# Reshaping a nanobody against a Bradyrhizobium DUF6894 protein

The target is a DUF6894 domain-containing protein from Bradyrhizobium, and the sequence used here may be just one domain of it. The binding site spans a helix, neighboring strands and a loop, mixing hydrophobic side chains with acidic ones.

Target sequence: MGRYFFDVIADGELTTDEEGMILPDMASVRREVSLSLADLARDTVRREGCPRLAISVRNEDGPICEAVFQWGLETKH

Starting nanobody: QVQLVESGGGLVQVGGSLRLSCVVSGSVSFYRSMGWYRQAPGKRREMVADITRAGVTNYAGSVKGRFTISRDNAKKTSYLQMNNVKPEDTGVYYCRLLSFSSYWGQGTQVTVSS

The two are predicted to dock like this:
């Protein structure tokens, strides 16, 4: 059991997680960040604008991992 | 504008069951945890249960084994199933959504009668 913080970086803008989540292990952390990023990506695409999203996960001791979503559309001739 | 609307509160007899619902509306990313808090008269608001996006649950010791939290992410709804209720469960129950910040509902009254 530990408290983990999920900071959001959207197109360079950081939103710090002040509350955090209590999670039992790293498998739960990985599942949580993956599902959260997918939800955010879906919402961001619908609202237009941000081609790059990241969630940086940290605990009290510092950074643990980061999940990144980036997409683009290129028109070819 | 984000709104959280609780429903399902009311009068319930000791040992009975009640199911609370909280529906989230408005433009908010629904990627974080949802929870239920309660406040009895003259007491501080206390956590009852919460559930993360991936389904990890946490319960206050006083309700563990009796209450169950769940969520339906497609409907942006959380549920609190209250079983084997006790008089000390009486209070106003508040839904909470943790997104970029915390959002709170207006509360629904639960009264346990003996």

Residues are numbered sequentially along each chain, without an antibody numbering scheme. Every structure and binding outcome here is a computer prediction rather than a measurement.

Each candidate makes one or more replacements in the parent, the best design so far. A candidate that ranks better becomes the new parent; otherwise its replacements are dropped.

## F30Y

Phe30, in the nanobody's first binding loop, CDR1, only grazes the target's Asp39 and Asp43. With tyrosine there, the candidate ranks better and becomes the parent.

Tyr30 rests against target Val8 and Leu40, while binder Arg32 loses a hydrogen bond to the backbone of target Phe6. Seating the ring on a hydrophobic patch probably outweighs that loss.

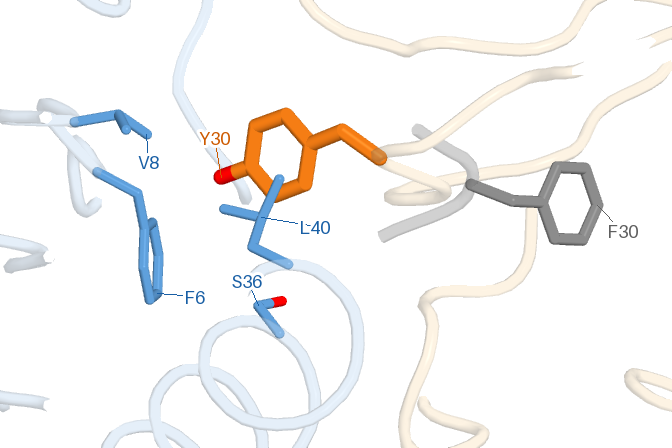
F30Y beside target Phe6, Val8, Ser36 and Leu40, with the old side chain gray, the new one orange and target residues blue. These views use one predicted model apiece and draw its polar contacts as dashes; the text counts only contacts that most of the models share.

## R53V

Arg53 in CDR2 lies against Leu35 of the target helix and forms a salt bridge with Asp39. Valine ranks far worse, leaving no reliable placement for the nanobody. A short, branched side chain probably cannot reach across this stretch of helix.

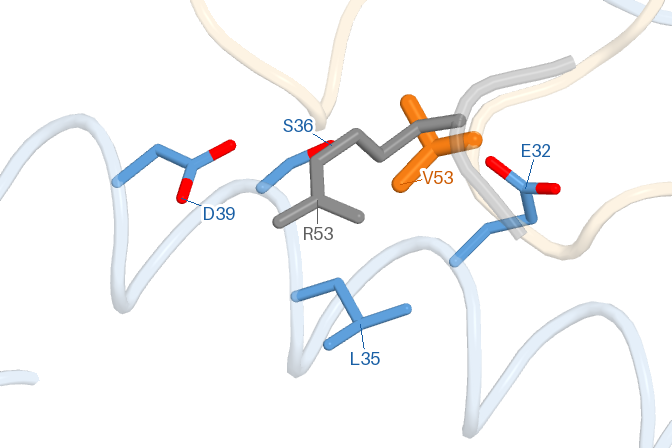
R53V laid onto the parent's pose, near target Glu32, Leu35, Ser36 and Asp39.

## R53W + A54W + F100Y

Arg53 meets target Leu35 and Asp39, while its neighbor Ala54 sits against target Arg31 and Glu32, hydrogen bonding to the latter through its backbone. Phe100 in CDR3 covers target Val8 and Thr15.

The combination is predicted to impair binding severely, and no convincing complex emerges. Adjacent tryptophans may crowd the helix, though no single replacement can be blamed.

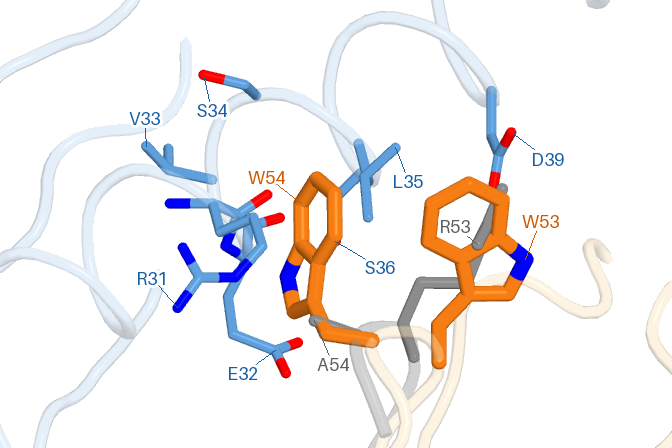
A54W and R53W overlaid on the parent's pose, along target Arg31 through Ser36 and Asp39.

## Y30V

Valine replaces CDR1's Tyr30, which leans on target Val8 and Leu40. This candidate ranks worse.

Val30 only skims those residues and Ser36. Binder Arg32 regains its contacts with target Phe6, and binder Ser102 adds a hydrogen bond to target Glu19, but these apparently do not make up for the missing ring.

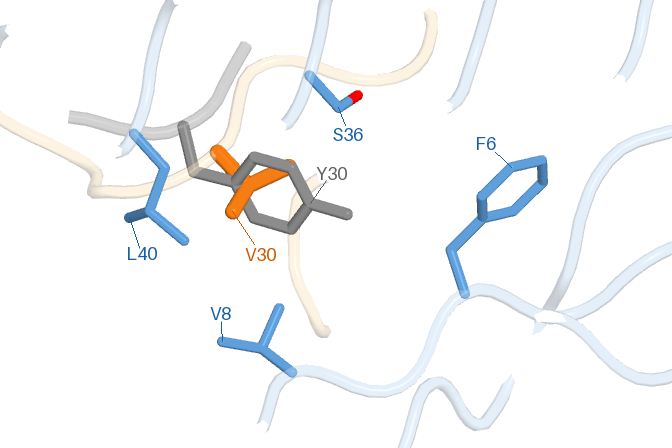
Y30V with target Phe6, Val8, Ser36 and Leu40.

## R96G

Arg96 in CDR3 forms a salt bridge with Glu19 in the target's loop. With glycine in its place, the design ranks far worse and has no dependable bound position. The charge pair may be an anchor, although glycine could also loosen the base of CDR3.

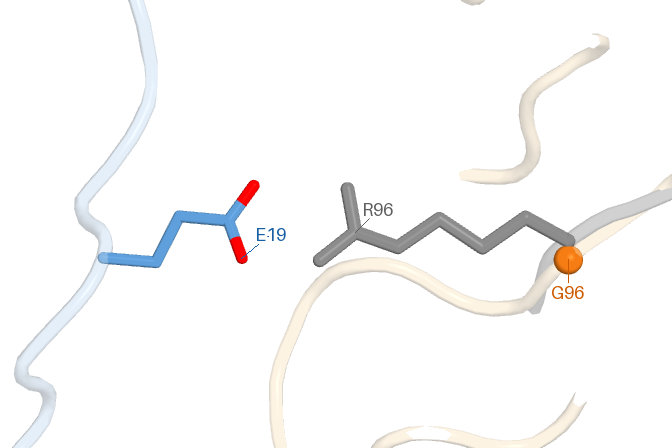
R96G laid onto the parent's pose, opposite target Glu19.

## Y31I

In the starting design, CDR1's Tyr31 touches target Val8, Ser36 and Leu40, but in the current parent it has no consistent partner. Isoleucine is predicted to improve binding, and Y31I is carried forward with F30Y.

Ile31 makes no lasting contact either. However, binder Tyr30 now also reaches target Ser36 and binder Phe100 reaches target Leu40, while binder Ala54 leaves target Arg31. The benefit seems indirect, perhaps from letting the aromatic side chains settle more closely.

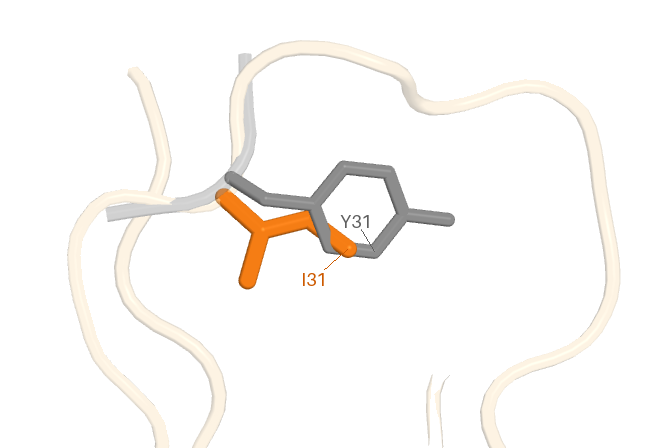
Y31I, with no target residue close enough to be drawn.

## S29R + V56F + F100N

Ser29 in CDR1 hydrogen bonds to target Asp43, Val56 in CDR2 touches target Leu23 and Pro24, and Phe100 in CDR3 covers target Val8, Thr15 and Leu40. Together, the replacements rank far worse.

Arg29 makes only glancing contacts, Phe56 meets target Pro24 and Ser28, and Asn100 just brushes Thr15. Uncovering the hydrophobic patch is a plausible cost, but the effects are entangled.

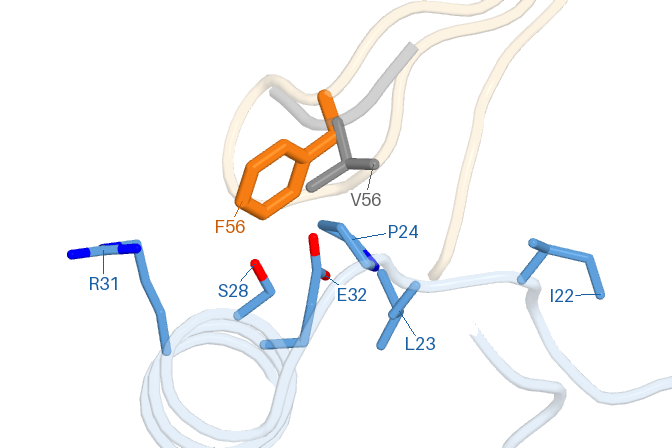
V56F among target Ile22, Leu23, Pro24, Ser28, Arg31 and Glu32.

## F100R

Here Phe100 changes alone, putting arginine where the ring meets target Val8, Thr15 and Leu40. The replacement is predicted to impair binding.

Arg100 loses Val8 and hardly reaches the other two. A flexible, charged side chain is probably a poor substitute for a flat ring on this largely nonpolar surface.

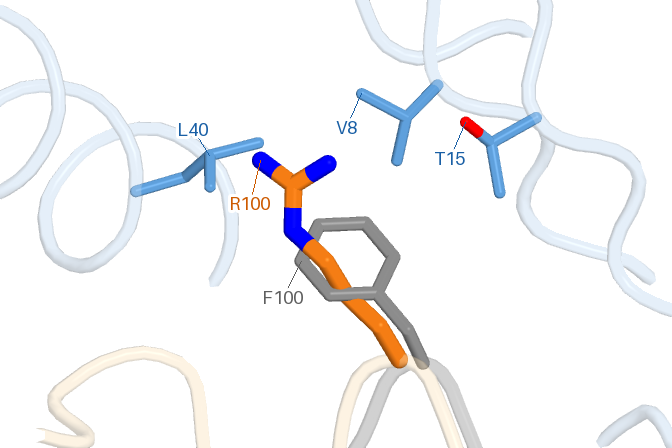
F100R with target Val8, Thr15 and Leu40.

## I31V + R32K + A54S

In CDR1, Ile31 has no regular target contact, while Arg32 pairs with target Asp17 and lies against Met21. Ala54 in CDR2 holds target Glu32 through side-by-side contact and a backbone hydrogen bond. The candidate ranks worse.

Lys32 keeps the salt bridge, Ser54 adds a hydrogen bond to Glu32, and binder Asn58 gains one to the backbone of target Ile22. Binder Leu98 does lose touch with target Glu19, but the contacts offer no clear explanation.

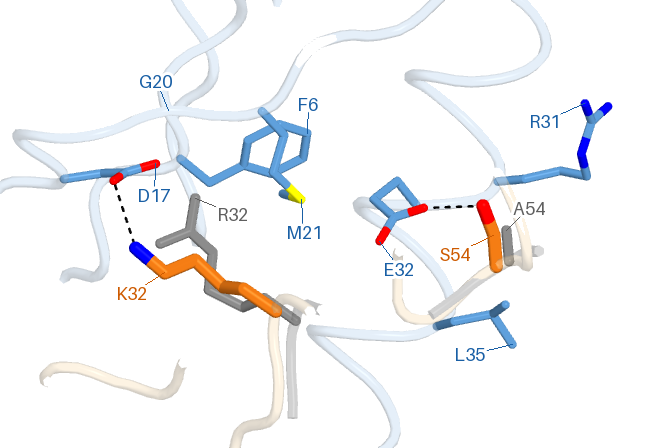
R32K and A54S near target residues including Asp17, Met21, Arg31 and Glu32.

## T52N

Thr52 in CDR2 sits against target Met21 and Glu32 and hydrogen bonds to the glutamate. Asparagine here is predicted to impair binding greatly.

Asn52 keeps Met21 but bonds to the backbone of target Ile22 instead, and the nanobody shifts. Although binder Ser29 gains contacts, Ala54 loses target Glu32 and Tyr30 loses target Val8. Threonine thus appears to keep the wider interface aligned.

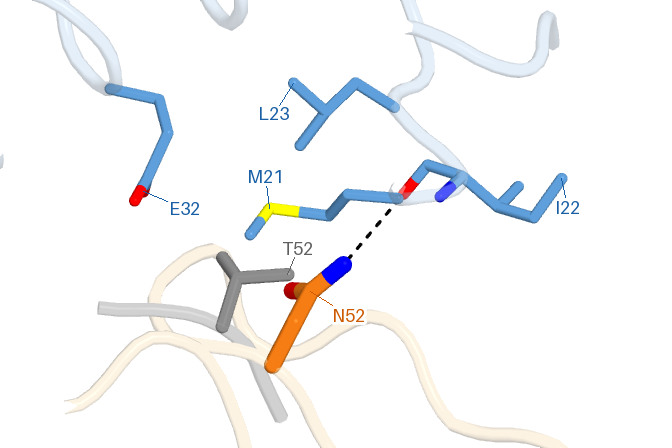
T52N beside target Met21, Ile22, Leu23 and Glu32.

## R53H

In this parent, Arg53 touches target Leu35, pairs with Asp39 and uses its backbone to hydrogen bond with Glu32. It also lies near the target's similarly charged Arg42. Histidine ranks worse.

His53 contacts Leu35 and Asp39, with a hydrogen bond in place of the salt bridge, and the backbone bond is gone. Its small polar ring may cover too little of the helix to repay those losses.

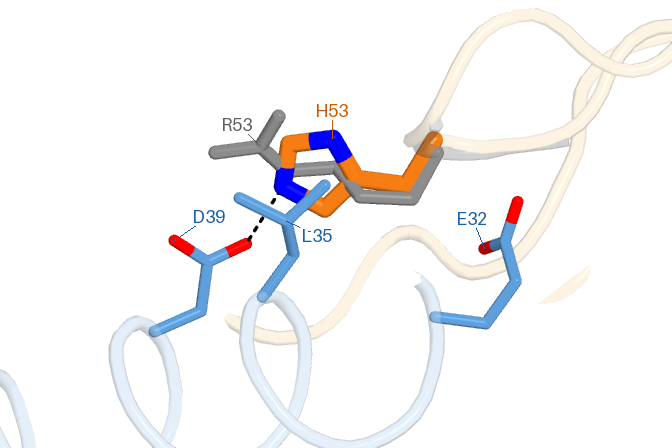
R53H with target Glu32, Leu35 and Asp39.

## S33D + R53E + G55P

Ser33 in CDR1 has no stable target contact. In CDR2, Arg53 engages target Glu32, Leu35 and Asp39, and Gly55 lightly touches Glu32. This set ranks far worse, with no trustworthy docked arrangement.

New negative charges could be repelled by the acidic helix, and proline could distort the CDR2 turn. The candidate cannot distinguish these possibilities.

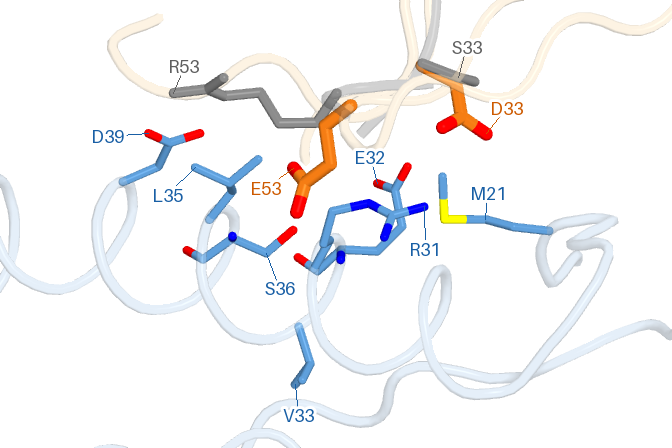
R53E and S33D overlaid on the parent's pose, near target residues including Met21, Glu32, Leu35 and Asp39.

## Y30D

Tyr30, now in contact with target Val8, Ser36 and Leu40, becomes aspartate. Predicted binding is sharply impaired.

Asp30 hydrogen bonds to Ser36 and still touches Leu40, but it loses Val8 and sits close to target Asp39. Reduced hydrophobic cover and charge repulsion probably both contribute.

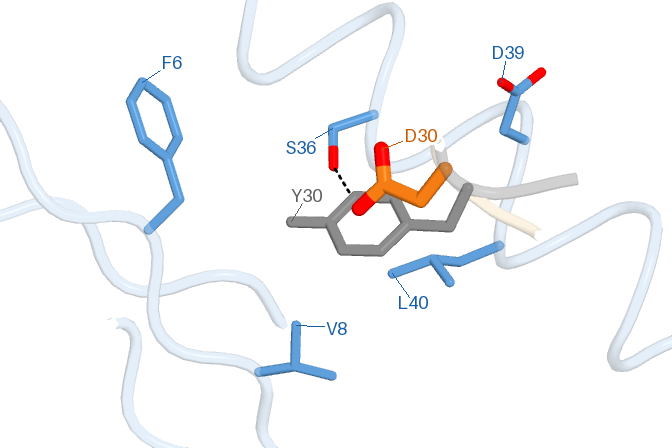
Y30D among target Phe6, Val8, Ser36, Asp39 and Leu40.

## S29R

CDR1's Ser29, the hydrogen bond partner of target Asp43, now changes to arginine by itself. The result ranks worse than the parent.

Arg29 forms a salt bridge with Asp43 but also approaches target Arg47, and binder Arg53 slips off target Leu35. The nearby positive charge and the lost contact may cost more than the salt bridge earns.

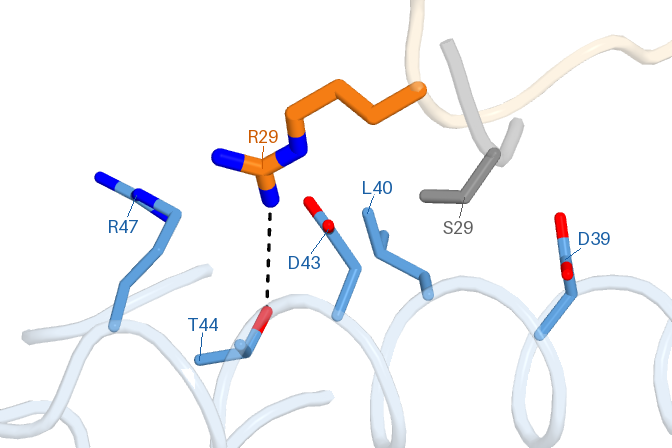
S29R beside target Asp39, Leu40, Asp43, Thr44 and Arg47.

## R32L + T52I + N58V

Arg32 in CDR1 pairs with target Asp17 and touches Met21. In CDR2, Thr52 meets target Met21 and Glu32, while Asn58 skims target Met1 and Ile22. The candidate ranks far worse, and its position on the target is unresolved.

None of the new side chains can hydrogen bond, so losing the polar links to Asp17 and Glu32 is a likely, though unisolated, cause.

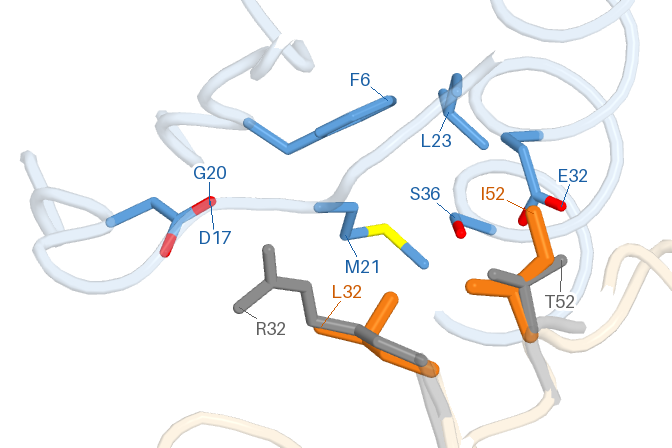
R32L and T52I laid onto the parent's pose, with target residues including Phe6, Asp17, Met21 and Glu32.

## Y30I

Isoleucine takes the place of Tyr30 over target Val8, Ser36 and Leu40. It ranks far worse.

Ile30 retains only Ser36, while binder Arg32 loses target Met21 and binder Phe100 loses target Leu40. Hydrophobicity alone seems insufficient without tyrosine's reach and flat shape. The losses at neighboring positions may explain why the drop is larger than with valine, though the parents differ.

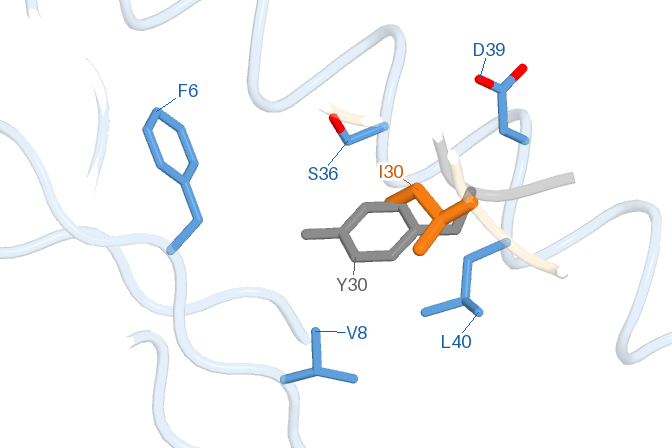
Y30I with target Phe6, Val8, Ser36, Asp39 and Leu40.

## I31V + R53F + L98K

Ile31 in CDR1 has no settled partner. Arg53 in CDR2 engages target Glu32, Leu35 and Asp39, close to Arg42, and Leu98 in CDR3 rests against target Glu19. This candidate is predicted to improve binding, and all three replacements pass into the new parent.

Lys98 forms salt bridges with target Asp17 and Glu19 and hydrogen bonds to the backbone of Gly20. Phe53 lies across Leu35 and Asp39, and Val31 just grazes Asp39. Binder Arg32 gives up Asp17, instead touching target Phe6 and hydrogen bonding to Ser36, while binder Tyr30 reaches target Ile55.

Lysine plausibly suits the acidic loop better than leucine does, and phenylalanine may cover the helix without bringing a positive charge near Arg42. None of the three is tested alone, so the credit belongs to the set.

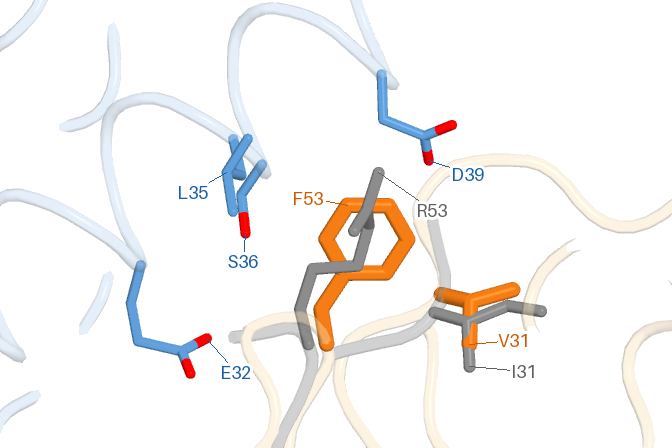
R53F and I31V near target Glu32, Leu35, Ser36 and Asp39.

## Y30A + R32K + F53S

Tyr30 contacts target Val8, Leu40 and Ile55; Arg32 meets target Phe6, Met21 and Ser36; and Phe53 covers target Leu35 and Asp39. Replacing all three ranks far worse and yields no credible bound structure. Removing both rings probably strips away much of the hydrophobic contact, and the lysine's share is unknown.

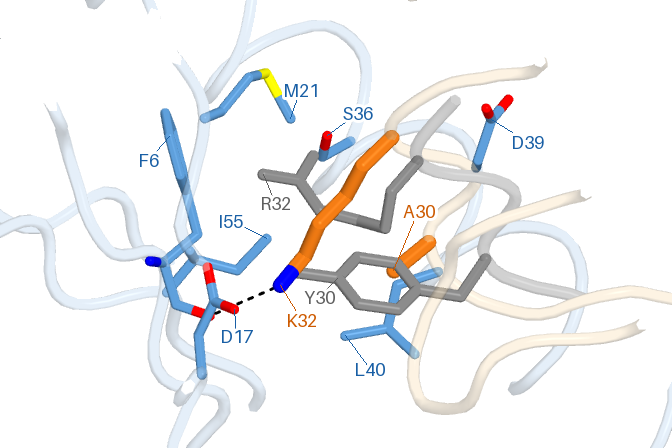
R32K and Y30A overlaid on the parent's pose, with target residues including Phe6, Met21, Ser36, Leu40 and Ile55.

## R32W + N58D + F100L

Arg32 touches target Phe6 and Met21 and hydrogen bonds to Ser36. Asn58 now lies against target Ile22 and bonds to its backbone, and Phe100 spans target Val8, Thr15 and Leu40. These replacements are predicted to impair binding by a wide margin.

Trp32 spreads over target Phe6, Val8, Asp17, Met21 and Ser36, but Asp58 disengages and Leu100 keeps only Thr15. Binder Lys98 loses its salt bridge to target Glu19 and its bond to Gly20, and binder Tyr30 leaves target Ile55. Broad contact at one position apparently cannot offset losses across all three loops.

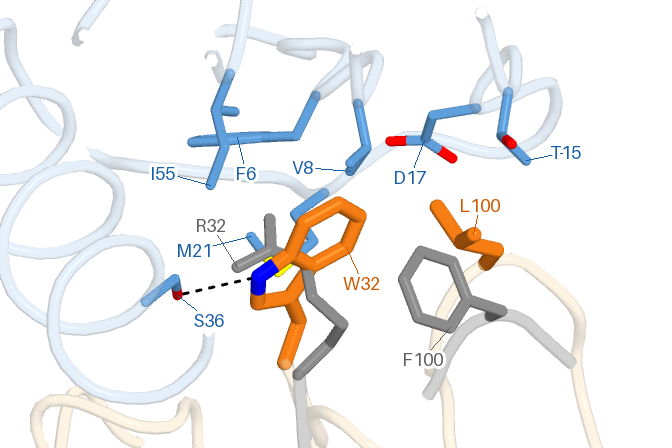
R32W and F100L among target Phe6, Val8, Thr15, Asp17, Met21, Ser36 and Ile55.

## The resulting design

The best design overall comes from the I31V + R53F + L98K candidate. Relative to the starting nanobody it carries F30Y + Y31V + R53F + L98K. It ranks far better than the start, and its interface is predicted with confidence.

Final nanobody: QVQLVESGGGLVQVGGSLRLSCVVSGSVSYVRSMGWYRQAPGKRREMVADITFAGVTNYAGSVKGRFTISRDNAKKTSYLQMNNVKPEDTGVYYCRLKSFSSYWGQGTQVTVSS

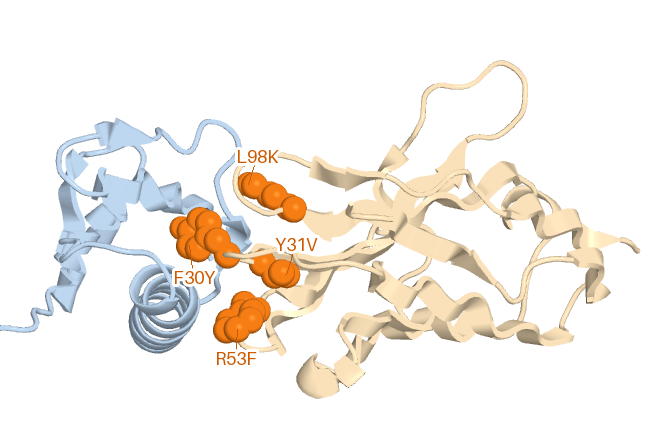
The whole final complex, with the target pale blue, the nanobody pale orange and side chains that differ from the start as orange spheres.

## What this target wants from a binder

The predictions favor aromatic cover for the target's hydrophobic patch around Val8 and Leu40, supplied by binder Tyr30 and Phe100. Valine, isoleucine and aspartate at position 30 all rank lower, as does arginine at 100. Position 31 seems to play a supporting role and accommodates a branched aliphatic residue.

At the target's acidic loop, the models favor positive charge, with binder Arg96 facing Glu19 and Lys98 bridging Asp17 and Glu19. Over the helix's Leu35 and Asp39, they favor a side chain with reach at binder position 53, either arginine or phenylalanine, so a salt bridge there appears optional. The support for Lys98 and Phe53 comes only from a combined change.

Small polar residues seem to set the alignment, notably binder Thr52 against target Glu32 and binder Ser29 beside target Asp43. The nanobody's Arg32, Ala54, Val56 and Asn58 complete the predicted interface, although none is varied on its own.

The predictions argue against shrinking the aromatic residues, putting valine or histidine at 53, removing Arg96 or redirecting Thr52's hydrogen bond. They also disfavor adding a charge beside a like charge on the target, even when it brings a new salt bridge or hydrogen bond.